Edits to a minibinder against ribosomal protein bS6

The binder covers a sheet surface on small ribosomal subunit protein bS6 from Desulfuromonas, along with adjoining loops. This surface mixes aliphatic and aromatic side chains with polar and charged ones. All structures and outcomes here are computational predictions, and none has been measured.

Target sequence: MRTYETIYIVHPEIVGDGYQAIVEKFKGILEGLKANVLKVDEWGTRKLAYPVKKQGRGTYVLMAYEAAADVIAELERRMRINENVIKFQTVLLENGYQETVPAAGETEGAEDVEEEVEDNE

Starting 71-residue binder: GLSEEELRREILDYIAELLEREGISKEEVYRYFGNYDLGRLILYLTASKFMSREAMAKILAEIIRRKRARQ

Predicted complex (target, then binder):
Amino acid sequence: MRTYETIYIVHPEIVGDGYQAIVEKFKGILEGLKANVLKVDEWGTRKLAYPVKKQGRGTYVLMAYEAAADVIAELERRMRINENVIKFQTVLLENGYQETVPAAGETEGAEDVEEEVEDNE
Amino acid sequence: GLSEEELRREILDYIAELLEREGISKEEVYRYFGNYDLGRLILYLTASKFMSREAMAKILAEIIRRKRARQ
């Protein structure tokens, strides 16, 4: 079991219940593969540095989790075939999950999402 | 190794440059992100290459501001 962080970008036209279903889907895939989901951090819809699949914006989600290494391959396979996922990337946290702020009142940058998920430019 | 230390420093310096316009000093970047796992710093770097620099700067600055408020 090792600690990973995966960030993925959802197509900006997917909003509301459709967006939430995608977030729940990938969290559920990890749980079904016996991963331990530590955090789901929604960074919101943001302007891209360059168009990806002809989109100038995308909605970012970060997941932190503990899993066996073979879980990553299956998670990424599921993301690769999902038409609503524009891009994804996984990194290994060699020293495990680092938390510098207590969980009570902690959002890890995503609690009051309406202002933080909106495009600021 | 030594190359890992150099990569960590280069990523932190890049983040500090990114956050300059958000009013966050290089010293604050090192204070709040300096102990992060290299993998997380790499994730921040790669996210900054496909998110606009302005959008990424706002996200990372908000993380630091929330950490600062809890100090």
């Amino acid at each position: 079991m090792r600690t990973y962080e995966t960030i993925y970008i959802v197509h900006p036209e997917i909003v509301g219940d459709g967006y939430q279903a995608i977030v729940e889907k990938f969290k559920g895939i990890l749980e079904g593969l016996k991963a331990n989901v530590l955090k789901v951090d929604e960074w919101g819809t943001r302007k891209l540095a360059y168009p990806v699949k002809k989109q100038g914006r995308g909605t970012y989600v970060l997941m932190a989790y503990e899993a066996a290494a073979d879980v990553i391959a299956e998670l990424e396979r599921r993301m690769r075939i999902n038409e609503n996922v524009i891009k994804f990337q996984t990194v290994l946290l060699e020293n495990g999950y680092q938390e510098t702020v207590p969980a009570a009142g902690e959002t890890e940058g995503a609690e009051d999402v309406e202002e933080e998920v909106e495009d600021n430019e | 190794g030594l190359s890992e230390e150099e990569l960590r420093r280069e990523i932190l310096d890049y983040i500090a440059e990114l956050l300059e316009r958000e009013g966050i000093s290089k010293e604050e970047v090192y204070r709040y992100f300096g102990n992060y796992d290299l993998g997380r710093l790499i994730l921040y770097l790669t996210a900054s290459k496909f998110m606009s620099r302005e959008a990424m700067a706002k996200i990372l600055a908000e993380i630091i501001r929330r950490k600062r408020a809890r100090q």

The starting binder, which is the initial lead, meets the target through its third and fourth helices and the loop preceding each.

The first design combines D37N, R40E and E54Q and scores far below the current lead. Binder Arg40 normally forms a salt bridge with target Glu5, Asp37 hydrogen-bonds to the target's Glu94, Asn95 and Gln98, and Glu54 has no stable contact. The variant cannot be placed reliably, so repulsion between the new Glu40 and target Glu5 is only a plausible cause.

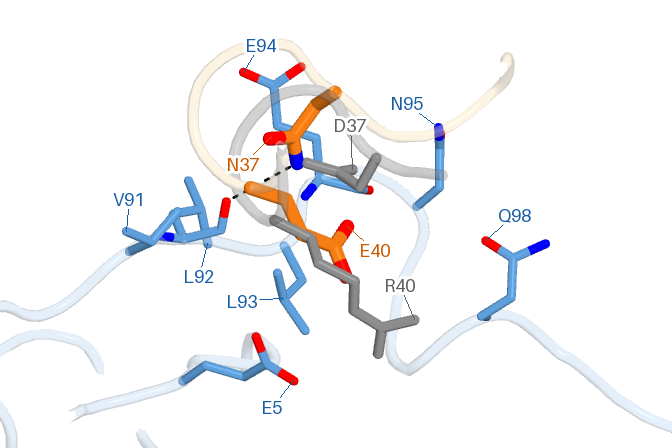
D37N and R40E near target Glu5, Asn95 and Gln98, with old side chains gray, new ones orange and target residues blue. Only one of the repeated predictions is pictured each time, with dashes for its possible hydrogen bonds; the description keeps to bonds found in a majority of the models.

With D37N, F50V and I59V, predicted binding is reduced. The binder shifts, and its Asn37 trades the aspartate's hydrogen bonds for bonding to the target's Gly96 backbone. Binder Val50 loses the phenylalanine's packing against target Ile9, Tyr50 and Tyr60, while Val59 keeps the isoleucine's partners. These effects cannot be separated here.

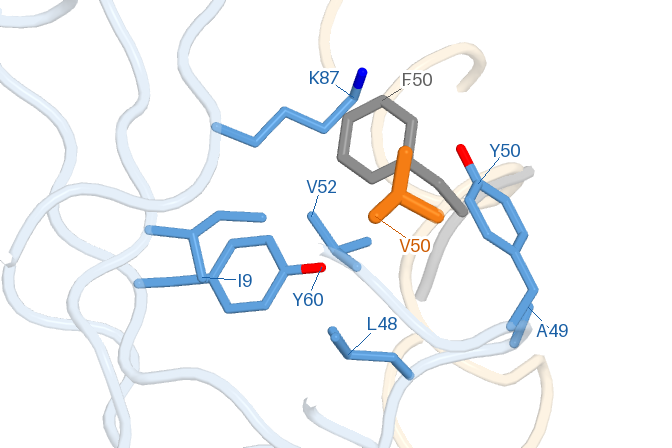
F50V beside target Ile9, Tyr50, Tyr60 and Lys87.

The design with T46S, E62R and R70Q is predicted to bind worse. In a shifted pose, binder Ser46 still hydrogen-bonds to target Gln89 but stops packing against it, and Gln70 only grazes target Val101. Binder Arg62 also brings a positive charge near target Arg46, which may add repulsion.

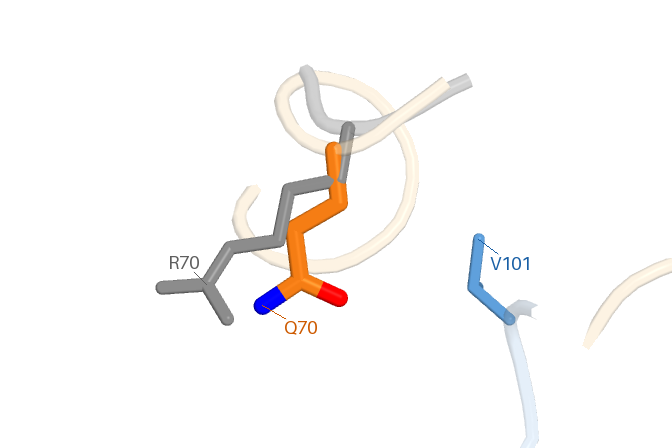
R70Q beside target Val101.

Combining R21S, F50V and R66E greatly improves predicted binding, and this design becomes the current lead. Binder Val50 keeps the backbone hydrogen bond to target Ala49 and packs against target Tyr50 and Lys87, so the aromatic ring appears dispensable. Binder Glu66 loses the arginine's contact with target Gly109, and position 21 has no stable contact either way. Elsewhere, binder Arg40 gains packing against target Leu93 and Ser52 gains a hydrogen bond to the target's Lys47 backbone, while some bonds to target Gln98 disappear. The contacts do not reveal which edit drives the gain.

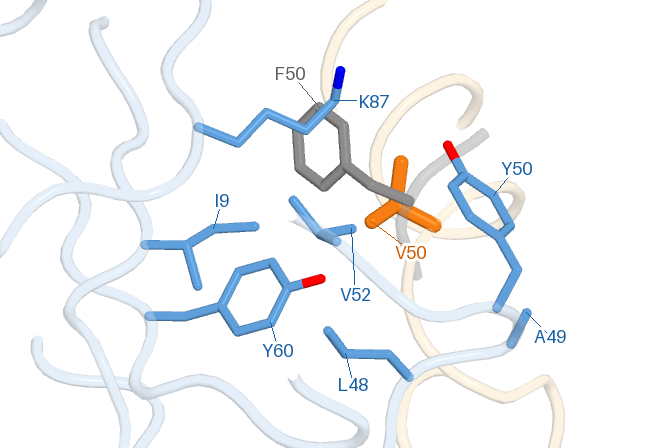
F50V beside target Ala49, Tyr50 and Lys87.

Predicted affinity decreases sharply with Y32H, D37G and R40M. No reliable complex emerges. Binder Tyr32 has no stable contact to lose, but Gly37 cannot supply the aspartate's side-chain hydrogen bonds and Met40 cannot form a salt bridge with target Glu5, making these the likelier causes.

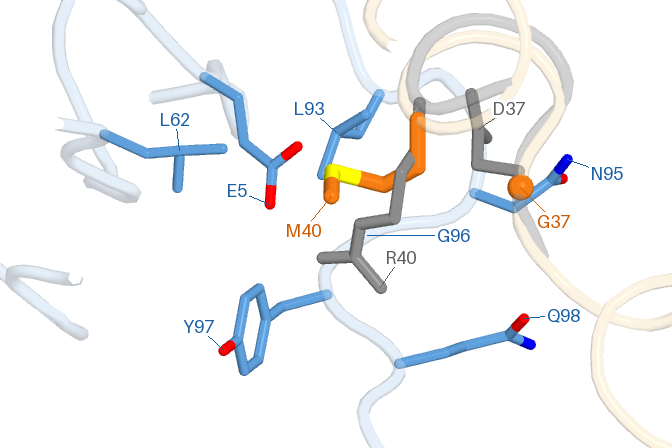
R40M and D37G near target Glu5, Leu93 and Asn95.

The design carrying Y36S, M51Q and A55D scores far below the current lead, and its placement is uncertain. In the lead, binder Met51 lies against target Trp43, Arg46 and Tyr60, Ala55 touches target Arg46, and Tyr36 is peripheral. Polar groups at binder positions 51 and 55 may be costly to bury in this patch.

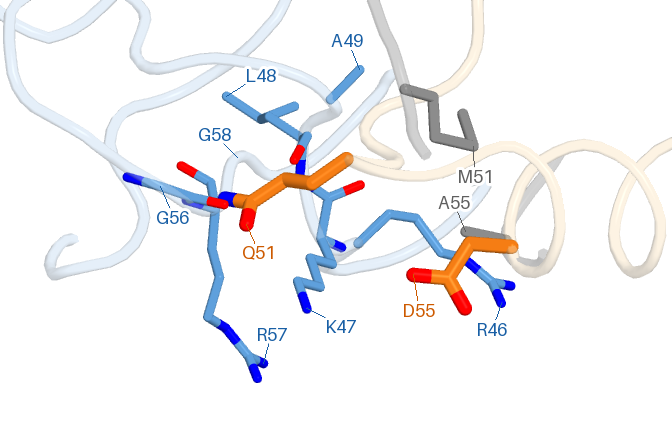
M51Q and A55D near target Arg46, Lys47 and Leu48.

Y32L, G39F and R40Y together greatly reduce predicted binding and leave no dependable pose. Tyrosine cannot replace the charge that binder Arg40 offers target Glu5. Phenylalanine may also crowd the spot where binder Gly39 skims target Val91, Leu92 and Leu93.

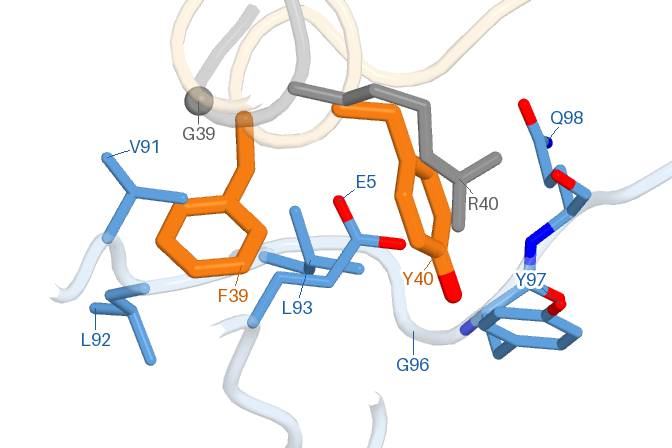
R40Y and G39F near target Glu5, Val91 and Leu93.

With L43R alone, the design is predicted to bind far worse. Binder Leu43 rests on target Ile7, Gln89 and Val91 in the sheet. The variant's position is unresolved, but this largely nonpolar site probably cannot accommodate a long, charged side chain.

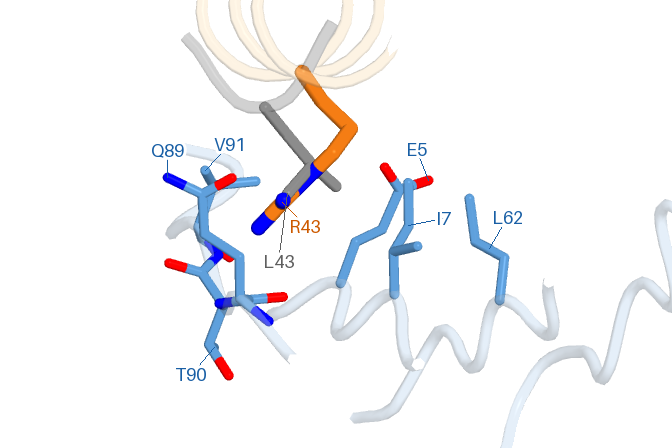
L43R among target Ile7, Gln89 and Val91.

The single edit D37L causes a large decrease in predicted affinity, with no trustworthy pose. Binder Asp37 packs against target Leu93 and hydrogen-bonds to the target's Glu94 and Asn95 backbone and Asn95 side chain. Leucine is similarly branched but has no side-chain acceptors, which suggests that these bonds anchor the binder's loop.

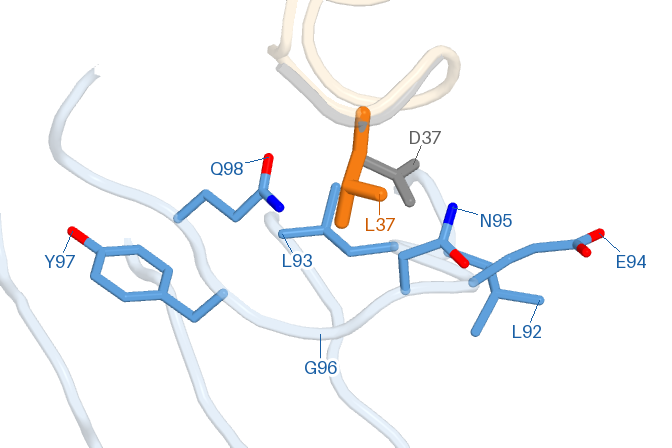
D37L beside target Leu93, Glu94 and Asn95.

I59V on its own improves predicted binding and joins the current lead. Both side chains pack against target Trp43 and Arg46, so the contacts do not explain the gain. Like F50V, this edit appeared earlier in a lower-scoring combination, showing that a group's outcome need not apply to each member.

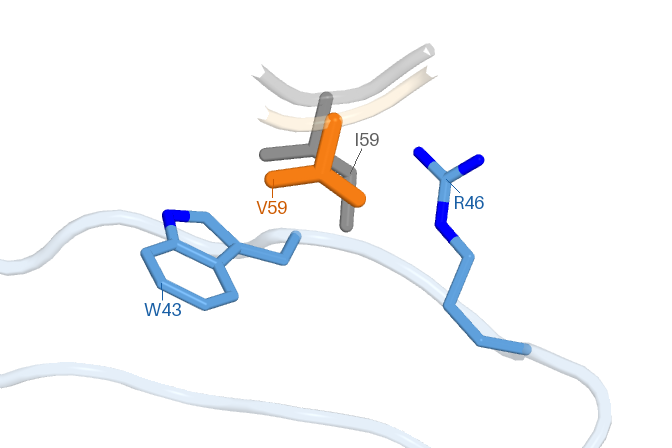
I59V beside target Trp43 and Arg46.

The design with L43M, Y44E and R70H scores far below the current lead and cannot be positioned with confidence. Binder Tyr44 normally packs against target Trp43, whereas Arg70 is marginal. Exchanging that aromatic contact for a carboxylate is a likely cost, although binder Met43 may contribute.

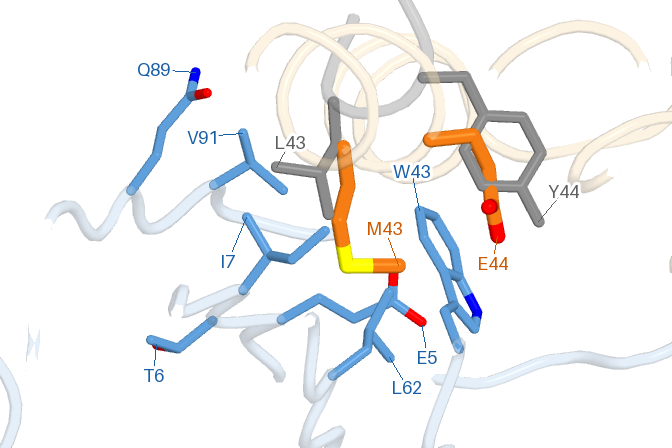
L43M and Y44E near target Ile7, Trp43 and Val91.

Predicted affinity increases with I15L, L38I and A47V, and all three are carried forward. Binder Ala47 scarcely reaches the target, whereas Val47 packs against target Ile7 and Tyr60. Binder Ile38 only brushes target Glu94, and Leu15 has no stable contact. Better filling at position 47 is the simplest explanation, though that edit is not tested alone.

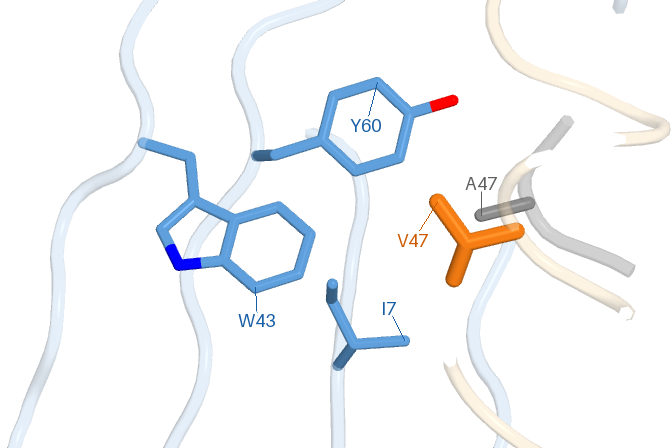
A47V among target Ile7, Trp43 and Tyr60.

With N35D, R40T and K67R, predicted binding is greatly reduced. Binder Thr40 hydrogen-bonds to target Glu5, but the salt bridge is gone. The binder shifts, and its positions 35 and 40 lose their hydrogen bonds to target Gln98, as do Thr46 to target Gln89 and position 67 to target Thr100.

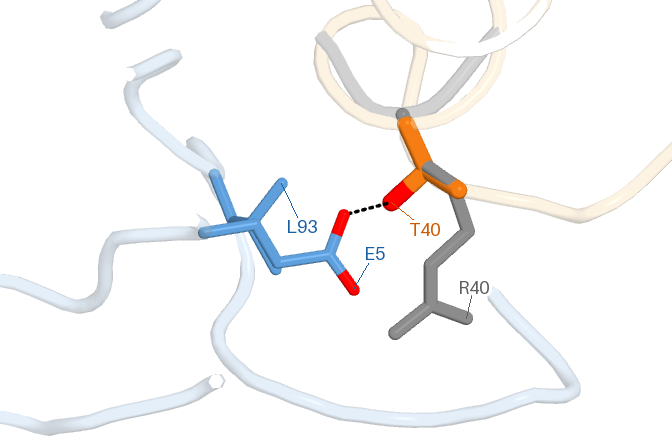
R40T beside target Glu5 and Leu93.

N35D, S52A and K67R leave predicted binding essentially unchanged, so the current lead stays. Binder Ala52 loses the serine's side-chain hydrogen bond but retains backbone pairing with target Lys47. Binder Asp35 keeps its backbone bond to target Gln98, and Arg67 lies against target Thr100 and Val101. Because N35D and K67R are tolerated here, R40T probably accounts for the preceding loss.

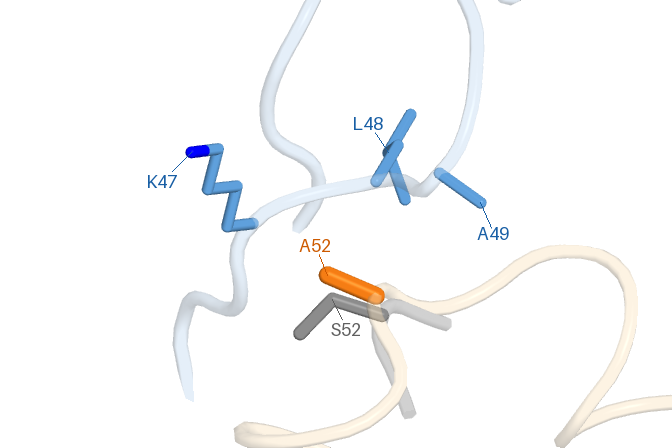
S52A beside target Lys47, Leu48 and Ala49.

The design combining E4D, L43M and I63L is predicted to bind worse. Binder Met43 keeps the leucine's partners and also reaches target Glu5 and Thr6, so broader contact does not guarantee a gain. Binder position 4 remains acidic near target Glu94, and position 63 loses a faint contact with target Thr100. No single cause is evident.

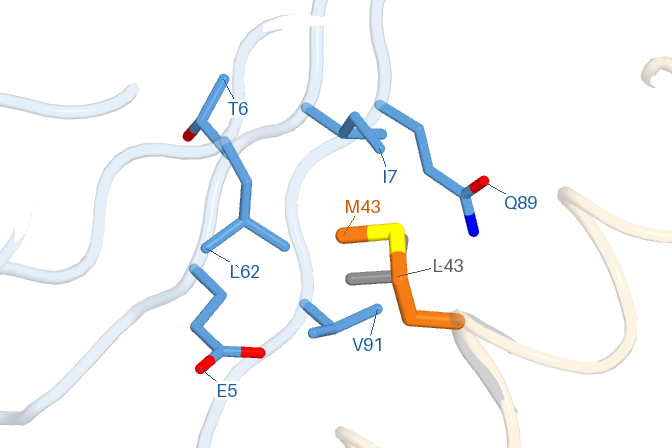
L43M among target Glu5, Thr6, Ile7, Gln89 and Val91.

Predicted affinity decreases steeply with E27Y, M51E and R70G, and the binding geometry becomes uncertain. Binder Glu27 and Arg70 have little or no target contact in the lead. The likeliest cause is a charge replacing binder Met51 against target Trp43 and Tyr60, even with target Arg46 nearby.

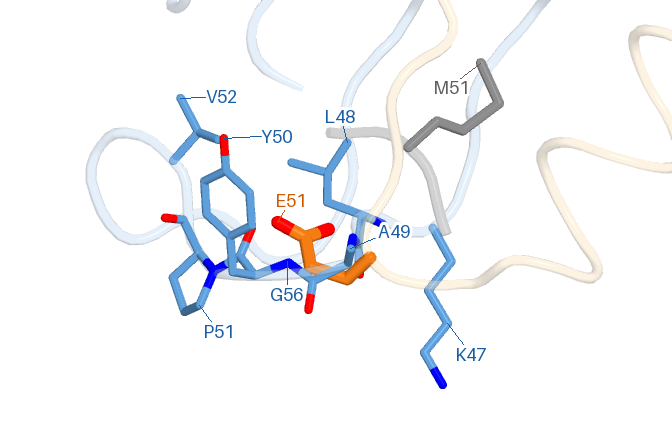
M51E near target Lys47, Leu48, Ala49 and Tyr50.

The best design overall carries I15L, R21S, L38I, A47V, F50V, I59V and R66E, and is predicted to bind far better than the starting binder.

Final sequence: GLSEEELRREILDYLAELLESEGISKEEVYRYFGNYDIGRLILYLTVSKVMSREAMAKVLAEIIREKRARQ

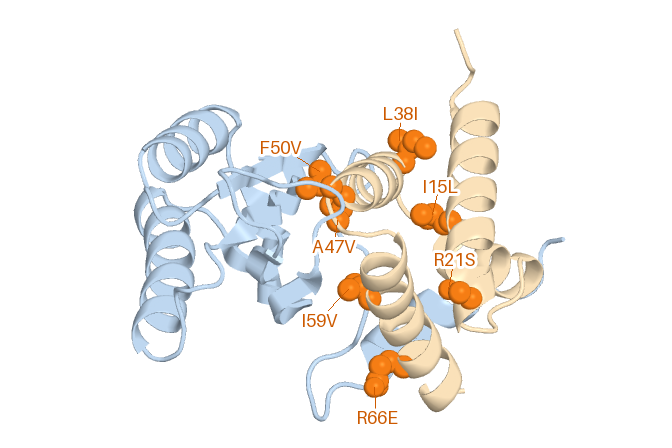
The final complex, with the target pale blue, the binder pale orange and side chains that differ from the start as orange spheres.

Against this target, the predictions favor a nonpolar center with specific polar anchors beside it. The binder's anchors are an aspartate at 37, bonding to the target loop around Glu94 and Asn95, and an arginine at 40, pairing with target Glu5. Every design that replaces either scores below its lead, although only position 37 is edited alone.

At the center, the favored binder residues are leucine at 43 and valine at 47 over target Ile7, with Tyr44, Met51, Met56 and Val59 around target Trp43 and a small Ala55 against target Arg46. Binder Thr46 adds a hydrogen bond to target Gln89. Binder positions 50 and 52 pair through their backbones with target Ala49 and Lys47, and compact side chains suffice there. The predictions argue against arginine at binder position 43 and, less directly, against charged or polar replacements at 44, 51 and 55, bulk at 39, and added positive charge near target Arg46.